# A minibinder interface on a Dothideomycetes SIS domain-containing protein

The target is an SIS domain-containing protein from Dothideomycetes, possibly a single domain of it: MTEGTRLLSRAVNVLSTAATALAQVSVLYETDPVAREGLLHAVELVTSLNEAGGKLIICGVGKSGLVGQKMVATMKSLGIGSSFMHAAEAIHGDLGDIRKNDAIMFISYSGKTGELMALLDHIPAHTPIIAVTSHTHPSNCMLLNERPDAILLPAPIHELEEVSFGVCAPTTSTTVTIAVGDMLALTVAEAMHQEETKSVFKKNHPGGAIGAKTRRLNNDTKEVSVSKHDGMITPPAV

The starting design is a helical minibinder of 78 residues: MTLQELLRQLQEAQRELRELGVLSPQYAAAVEKMEAALREVRASGDIPPEARQRIVLAVEATLGQLKYKVRRERERRA

This is the structural model for those sequences.
């Protein structure tokens, strides 16, 4: 085996490690009740707040802050109200950006990021929280211990980067976190299309007893918007 | 065997592998245990087809990683 072949094998293994982590997270969301309930609650929350004119505020620190900014961009491109909040700037007045119909998403791989823990006391009790974290159980996550009504959205990895690659740089972990965010955003976007279809249908059929008319004739967007391949919008396991 | 029992067996095998030396006979045995669980998943009539496909994909990817580690360790020692 040549030196170049060995180098390429190691390089491809970086991709294979990420693919393995994503495949295992896919099974987690297929089979684990905690992850599945968390996703359902997060989708319901974000869909409802967006319909009410609220936004999802995404907050993270360092590399998780960069991932959060990417998530905000993705949410916006899908029509989901969203903004990024810097943890350090929140203390200096950005908490005023939190409105009645808003929710906050914390991105904290450890589940105990100090800057985010410090913000919890300043977040209104009625503001819903989603925690994207490496933990698969709420009892292991300090953010959820301090705010037990928060929604857990797990983004675990099967092997720490130090073990996989000999360095602590967030690589596999940030890939999985981005993918979990994409899963949420695309699922919310799909749910929003269903709600928009219902709203448009009601506006076009005013007045009472028209229930048979609501079956939608030739502009039934259920057929268009929910093709029999809905899995094409939500990525299946690769 | 139920889906939950299969998942428990896969998790246990994966946990055992974390504690084992990559070239040890116990590591090889744990890999074989995971391969046997994969065959059970493929043959299962109790698992919905789409869930089975995802589990198969995850287990196959995991096995590829474990075998890569063995190959890489042998190359390092050669």
């Amino acid at each position: 085996m040549t030196e170049g072949t060995r180098l390429l094998s190691r390089a491809v293994n970086v991709l294979s490690t990420a693919a393995t982590a994503l495949a295992q997270v896919s099974v987690l969301y297929e089979t684990d009740p905690v992850a599945r309930e968390g996703l359902l609650h997060a989708v319901e929350l974000v869909t409802s707040l967006n319909e009410a004119g609220g936004k999802l505020i995404i907050c993270g620190v360092g590399k998780s802050g960069l991932v959060g900014q990417k998530m905000v961009a993705t949410m916006k491109s899908l029509g989901i109200g969203s903004s990024f909040m810097h943890a350090a700037e929140a203390i200096h007045g950005d908490l005023g950006d939190i409105r009645k119909n808003d929710a906050i998403m914390f991105i904290s791989y450890s589940g105990k990021t100090g800057e985010l823990m410090a913000l919890l006391d300043h977040i209104p009790a009625h503001t819903p929280i989603i925690a994207v974290t490496s933990h698969t159980h709420p009892s292991n996550c300090m953010l959820l211990n301090e705010r037990p009504d928060a929604i857990l959205l797990p983004a675990p990895i099967h092997e720490l980067e130090e073990v996989s690659f000999g360095v602590c740089a967030p690589t596999t972990s940030t890939t999985v976190t981005i993918a979990v965010g994409d899963m949420l955003a695309l699922t919310v976007a799909e749910a929003m299309h269903q709600e928009e279809t219902k709203s448009v249908f009601k506006k076009n059929h005013p007045g009472g007893a028209i229930g048979a008319k609501t079956r939608r004739l030739n502009n039934d967007t259920k057929e268009v918007s929910v093709s029999k391949h809905d899995g094409m919008i939500t990525p299946p396991a690769v | 065997m139920t889906l939950q029992e299969l998942l428990r067996q896969l998790q246990e095998a994966q946990r055992e592998l974390r504690e084992l030396g990559v070239l040890s006979p116990q590591y090889a045995a744990a890999v074989e245990k995971m391969e046997a669980a994969l065959r059970e998943v493929r043959a299962s009539g109790d698992i919905p087809p789409e869930a089975r496909q995802r589990i198969v994909l995850a287990v196959e990817a995991t096995l590829g990683q474990l075998k890569y580690k063995v190959r890489r360790e042998r190359e390092r020692r050669a």

The site lies mainly on a helical stretch of the target running from Arg10 to Thr31, and the binder's third helix lies along it. Near the start of that helix, binder Ala51 and Arg54 meet target Glu30, and binder Ile55 rests against target Val27. In the middle, binder Ala58, Ala61, Thr62 and Gln65 cover target Asn13, Thr17, Thr20, Ala23 and Gln24. Further along, binder Tyr68 and Arg72 lie against target Asn13 and Arg10, while binder Lys69 forms a salt bridge to Glu159 in a target loop. From the binder's first helix, Leu7 touches target Thr31 and Gln14 hydrogen-bonds to target Gln24.

All structures here are computed, and each substitution's effect is inferred from a prediction of the interface, not measured. Each step is made on the best design so far, called the baseline, and compared with it.

## The target helix and the loop at His158

Step 1 makes two substitutions in the binder's third helix, Ala58Met and Tyr68Leu. Ala58 sits against target Ala23 and Gln24, and Tyr68 against target Asn13. The modelled interaction gets weaker, so the starting design remains the baseline. The variant cannot be placed reliably on the target, leaving no new contacts to read. Methionine may be too long for the space an alanine fills, or the tyrosine ring may be missed.

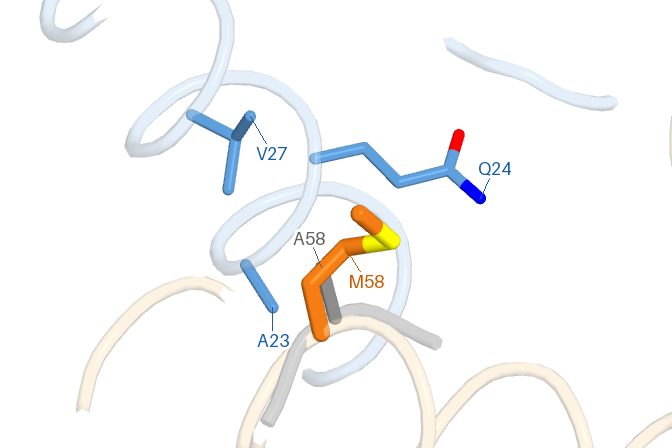
Binder Ala58Met beside target Ala23, Gln24 and Val27, with the old side chain in gray, the new one in orange and the target's residues in blue. Dashes in these pictures mark polar contacts in a single prediction; the text goes by what most predictions agree on, which may be fewer bonds.

Step 2 combines Tyr27Leu and Ala30Ser in the binder's second helix with Lys67Gln in the third. None of the three original residues has a consistent contact with the target. The modelled interaction becomes much stronger, and all three substitutions enter the baseline.

The binder shifts on the target, bringing both Leu27 and Ser30 against target His158. Binder Gln26, itself unchanged, now hydrogen-bonds to the backbone of target Ile157 and lies against His158 and Leu160. The first helix gives up its contacts with target Thr31 and Gln24. A plausible reading is that a smaller side chain at 27 and a small polar one at 30 let the second helix settle onto the loop, although the gain cannot be assigned to any one substitution.

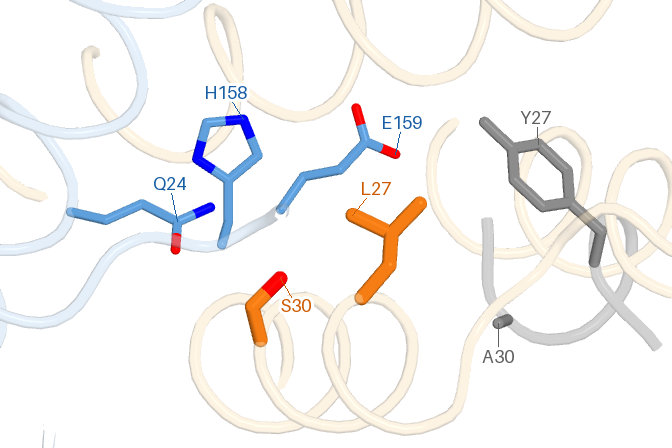
Binder Ala30Ser and Tyr27Leu near target Gln24, His158 and Glu159, with the earlier binder superimposed on the variant's pose.

Step 3 brings in Ala29Glu and Met34Ile, both in the second helix. Binder Ala29 has no regular partner on the target, whereas Met34 lies against target Gln24 and Val27. The pair strengthens the modelled interaction and is carried forward. Ile34 touches the same two residues as the methionine, and Glu29 stays out of the interface. The stiffer, branched isoleucine may fit better beside Val27, and an exposed glutamate may suit the helix surface, but the contacts do not show which matters.

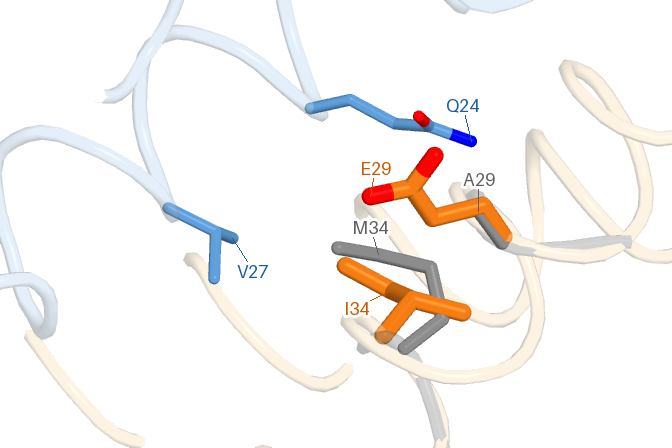
Binder Met34Ile and Ala29Glu, shown with target Gln24 and Val27.

## Target Glu30 and the Ile157 to Leu160 loop

Step 4 tries Ser30Leu, Arg54Lys and Lys69Asn. In the baseline, binder Ser30 touches target His158, while Arg54 and Lys69 form salt bridges with target Glu30 and Glu159, respectively. The result is a much weaker modelled interaction, and the baseline stands. No dependable pose emerges. Asparagine cannot supply the charge that paired with Glu159, lysine offers Glu30 a less extensive hydrogen-bonding group than arginine, and leucine adds bulk beside His158. Any of these could contribute.

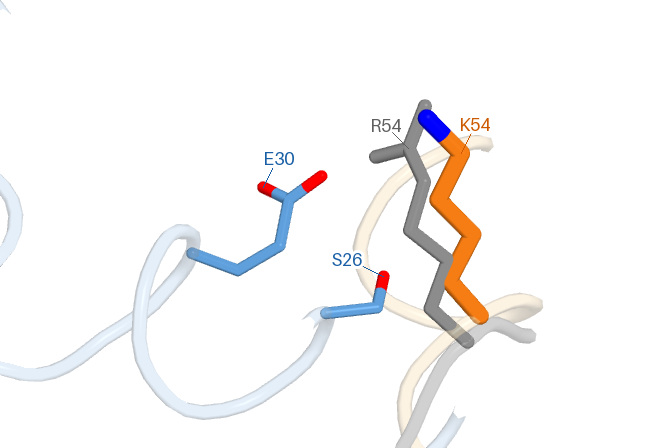
Binder Arg54Lys next to target Ser26 and Glu30.

Step 5 pairs Gln26Arg with Ser30Leu. Both original binder residues touch target His158, and Gln26 also contacts Leu160 and hydrogen-bonds to the Ile157 backbone. The modelled interaction weakens sharply, and neither substitution is kept. The binder's position is again uncertain. Since the salt-bridging residues are unchanged this time, altering the loop-facing pair is enough to do the damage, perhaps because larger side chains hold the second helix away from the loop.

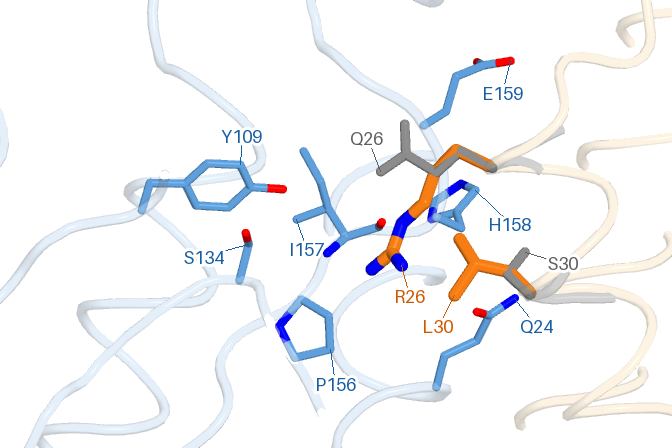
Binder Gln26Arg and Ser30Leu superimposed on the baseline pose, with nearby target residues including Tyr109, Ile157, His158 and Glu159.

Step 6 is the single substitution Ala51Ser, at a binder position that rests against target Glu30. The modelled interaction is essentially unchanged, and the baseline keeps its alanine. Ser51 preserves the contact and adds a hydrogen bond to Glu30. That bond may bring little because it replaces bonds to water, on a glutamate that already has binder Arg54 as a partner.

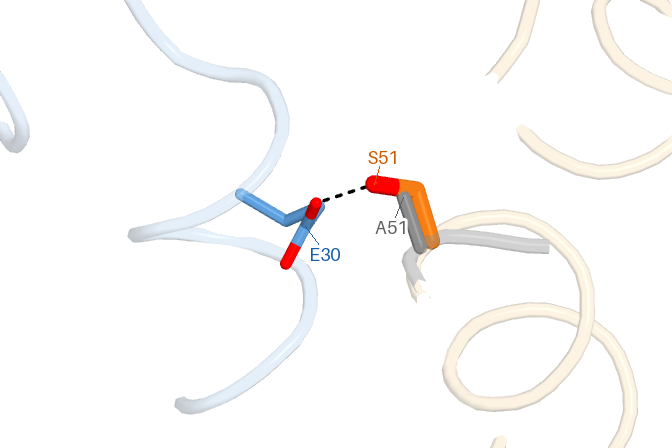
Binder Ala51Ser beside target Glu30.

Step 7 makes Ser30Asn alone, replacing the binder serine that touches target His158. The modelled interaction gets much weaker, so serine stays. Asn30 still reaches His158, but binder Leu27 loses its contact with that residue. Asparagine is polar like serine, which points to size or shape as the problem: its amide probably disturbs the close fit around the histidine. Crowding would also be consistent with both variants that carry leucine here.

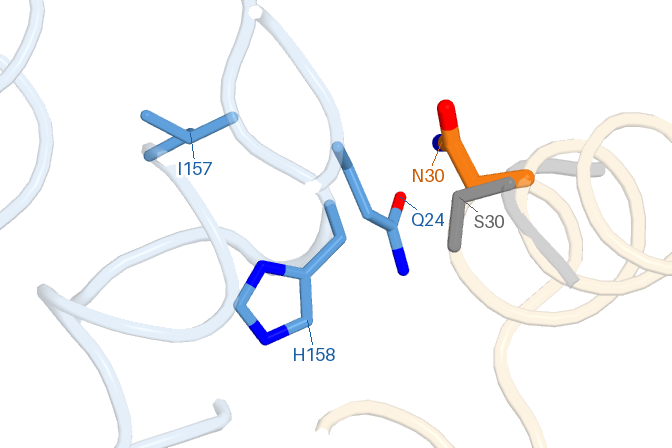
Binder Ser30Asn with target Gln24, Ile157 and His158.

## The second helix's surface and the patch at target Asn13

In step 8, Glu35Ala removes a charge from the binder's second helix, at a position with no consistent target contact. The modelled interaction holds about level, and the substitution is not adopted. Ala35 makes no regular contact either, which suggests that the interface has little use for this glutamate.

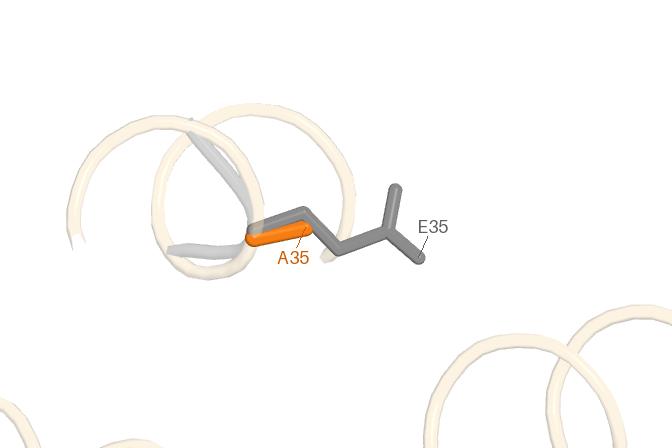
Binder Glu35Ala, with no target residue near enough to be drawn.

Step 9 tests Tyr68Gln, exchanging the binder ring that lies against target Asn13 for a flexible amide. This weakens the modelled interaction, and tyrosine is retained. Gln68 only grazes target Ser9, Asn13 and Ser16, and binder Arg72 no longer rests on target Arg10. The broad, rigid ring probably provides a packing surface that steadies this end of the helix. The leucine in step 1 lacks that ring too, though its effect is not isolated.

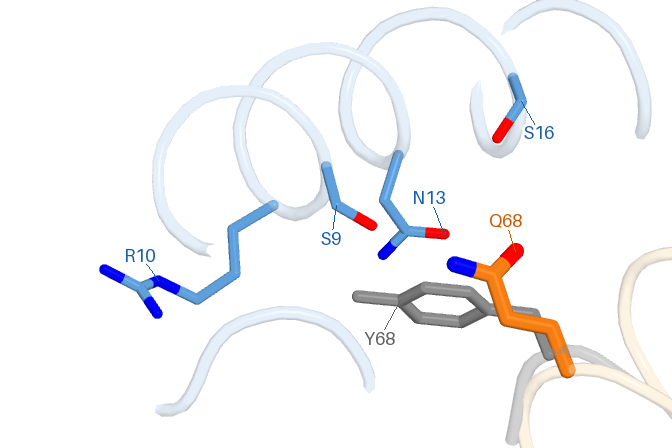
Binder Tyr68Gln among target Ser9, Arg10, Asn13 and Ser16.

## Target Thr20, Gln24 and the neighbouring loop

Step 10 combines Gln26Asn, Ala51Val and Ala61Phe. Binder Gln26 holds the target loop from Ile157 to Leu160, Ala51 touches target Glu30, and Ala61 sits against target Thr20, with which it shares a backbone hydrogen bond. The modelled interaction comes out much weaker, and the variant is set aside.

Asn26 loses the hydrogen bond to Ile157 and only brushes His158 and Leu160. Val51 hardly reaches Glu30, although binder Arg54 gains packing there. Phe61 keeps the Thr20 contacts and extends to target Ala19 and Ala23, so added contacts do not guarantee a better prediction. Asparagine, one methylene shorter than glutamine, may be unable to reach the loop backbone, but the other two substitutions could share the blame.

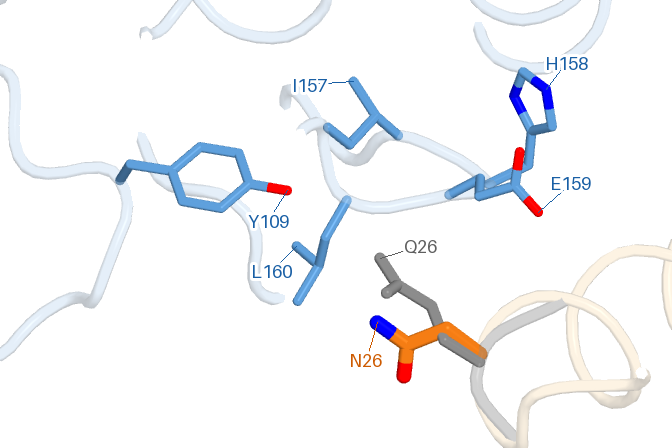
Binder Gln26Asn beside target Tyr109 and the loop from Ile157 to Leu160.

Step 11 makes Ser30Asn, Thr62Gln and Glu75Val. Binder Ser30 touches target His158, Thr62 hydrogen-bonds to target Gln24, and Glu75 has only a glancing contact with target Met1. Together they leave the modelled interaction much weaker, and none is kept. The prediction does not settle on a reliable pose. Ser30Asn causes a large loss by itself in step 7 and could account for this one, so little can be concluded about positions 62 and 75.

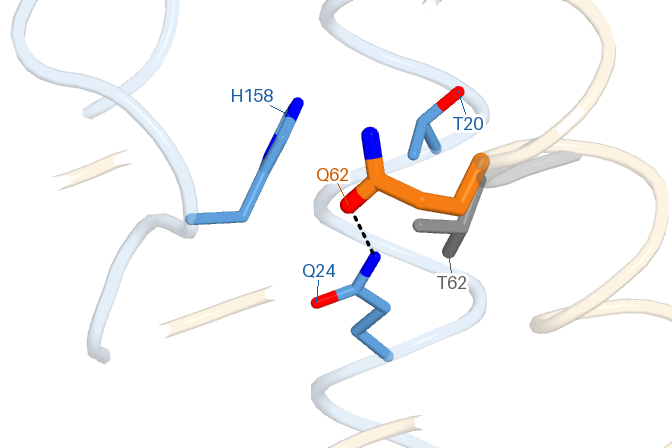
Binder Thr62Gln with target Thr20, Gln24 and His158.

## The rim of the site: target Arg10, Thr136 and Glu30

Step 12 joins Gln26Glu to Arg72Leu. Binder Gln26 bonds to the target's Ile157 backbone and touches His158 and Leu160, while Arg72 lies against target Arg10, placing two positive charges close together. The modelled interaction gets weaker, and the baseline is unchanged.

Glu26 retains only a faint contact with His158, and Leu72 has no consistent target contact. Glutamate has glutamine's length but lacks its amide hydrogen-bond donor, which may explain the lost backbone bond. Leucine removes the like-charge pairing but also the packing against Arg10, so either substitution may carry a cost.

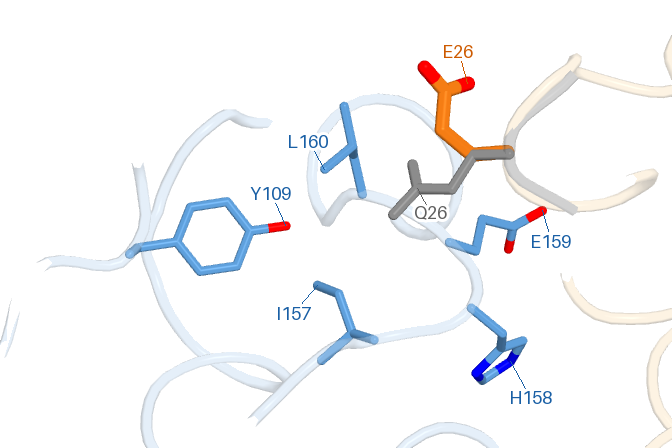
Binder Gln26Glu near target Tyr109, Ile157, His158, Glu159 and Leu160.

Step 13 tries Lys33Glu together with Arg72Leu. Binder Lys33 just grazes target Thr136, and Arg72 rests on target Arg10. Here the modelled interaction is much weaker than the baseline's, and both substitutions are dropped. Neither Glu33 nor Leu72 keeps a regular contact with the target. The loss is larger than in step 12, which shares Arg72Leu, hinting that charge reversal at 33 is costly. The lysine's slight contact does not explain an effect of that size.

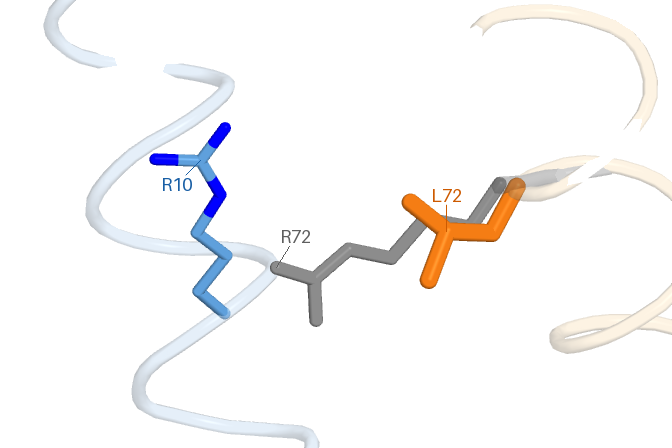
Binder Arg72Leu beside target Arg10.

Step 14 makes Val41Ala in the binder's second helix, where the valine has no consistent contact with the target. The modelled interaction gets stronger, and this variant becomes the baseline. Ala41 also stays out of the interface, so the contacts offer no explanation. Alanine favors helices more than valine does, and an indirect effect on the binder's own shape is possible.

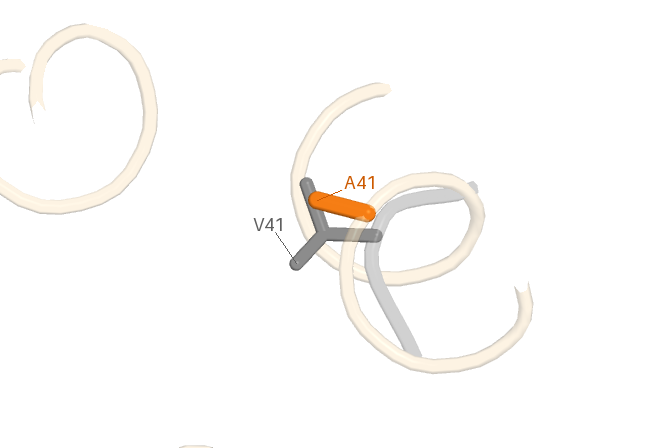
Binder Val41Ala, with no target residue close enough to appear.

Step 15 combines Ala37Ser, Arg54Phe and Tyr68Ile. Binder Ala37 lightly touches target Val27, Arg54 forms the salt bridge to target Glu30, and Tyr68 lies against target Asn13. The modelled interaction weakens greatly, and the baseline stays. There is no trustworthy pose to inspect. Phenylalanine cannot form a salt bridge and isoleucine lacks the tyrosine's flat ring, so the third helix may lose support at both ends, though the three effects cannot be separated.

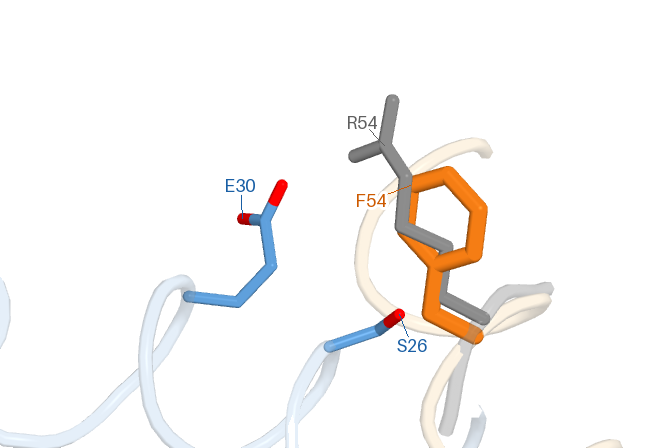
Binder Arg54Phe with target Ser26 and Glu30.

## The whole interface

The best design overall comes from step 14. It carries Tyr27Leu, Ala29Glu, Ala30Ser, Met34Ile, Val41Ala and Lys67Gln. Its interface is predicted with confidence, and its modelled interaction is much stronger than that of the starting design.

Its sequence is: MTLQELLRQLQEAQRELRELGVLSPQLAESVEKIEAALREARASGDIPPEARQRIVLAVEATLGQLQYKVRRERERRA

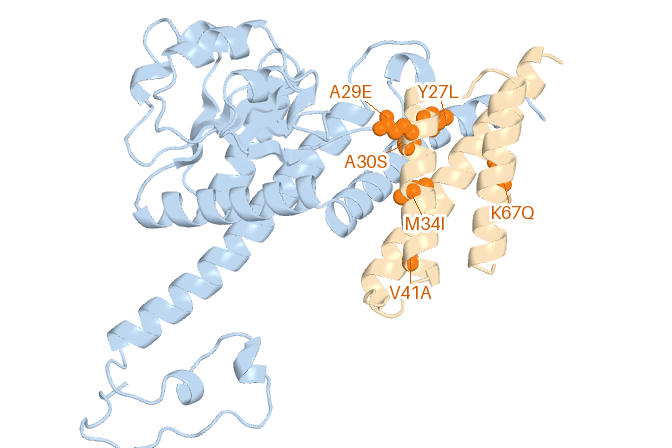
The whole final complex, with the target in pale blue, the binder in pale orange and the side chains that differ from the start as orange spheres.

The predictions favor a binder that holds both the target helix and the loop around His158. On the loop side, they favor glutamine at binder position 26, with the reach and the amide to bond to the target's Ile157 backbone, plus leucine at 27 and a small serine at 30 against His158. A hydrophobic residue at binder position 34, here isoleucine, covers target Gln24 and Val27.

Along the third helix, the favored design has small residues at 51, 58 and 61, hydrophobic Ile55 against target Val27, and aromatic Tyr68 against target Asn13. Binder Thr62 hydrogen-bonds to target Gln24, and binder Gln65 to target Asn13, Thr17 and His158. Positive side chains at binder positions 54 and 69 pair with target Glu30 and Glu159.

The clearest things to avoid, each tested alone, are enlarging binder Ser30 to asparagine and trading the Tyr68 ring for glutamine. Variants that replace binder Gln26, Lys33, Arg54, Lys69 or Arg72, or add bulk at 58 or 61, also have weaker modelled interactions, but that evidence comes only from combined substitutions.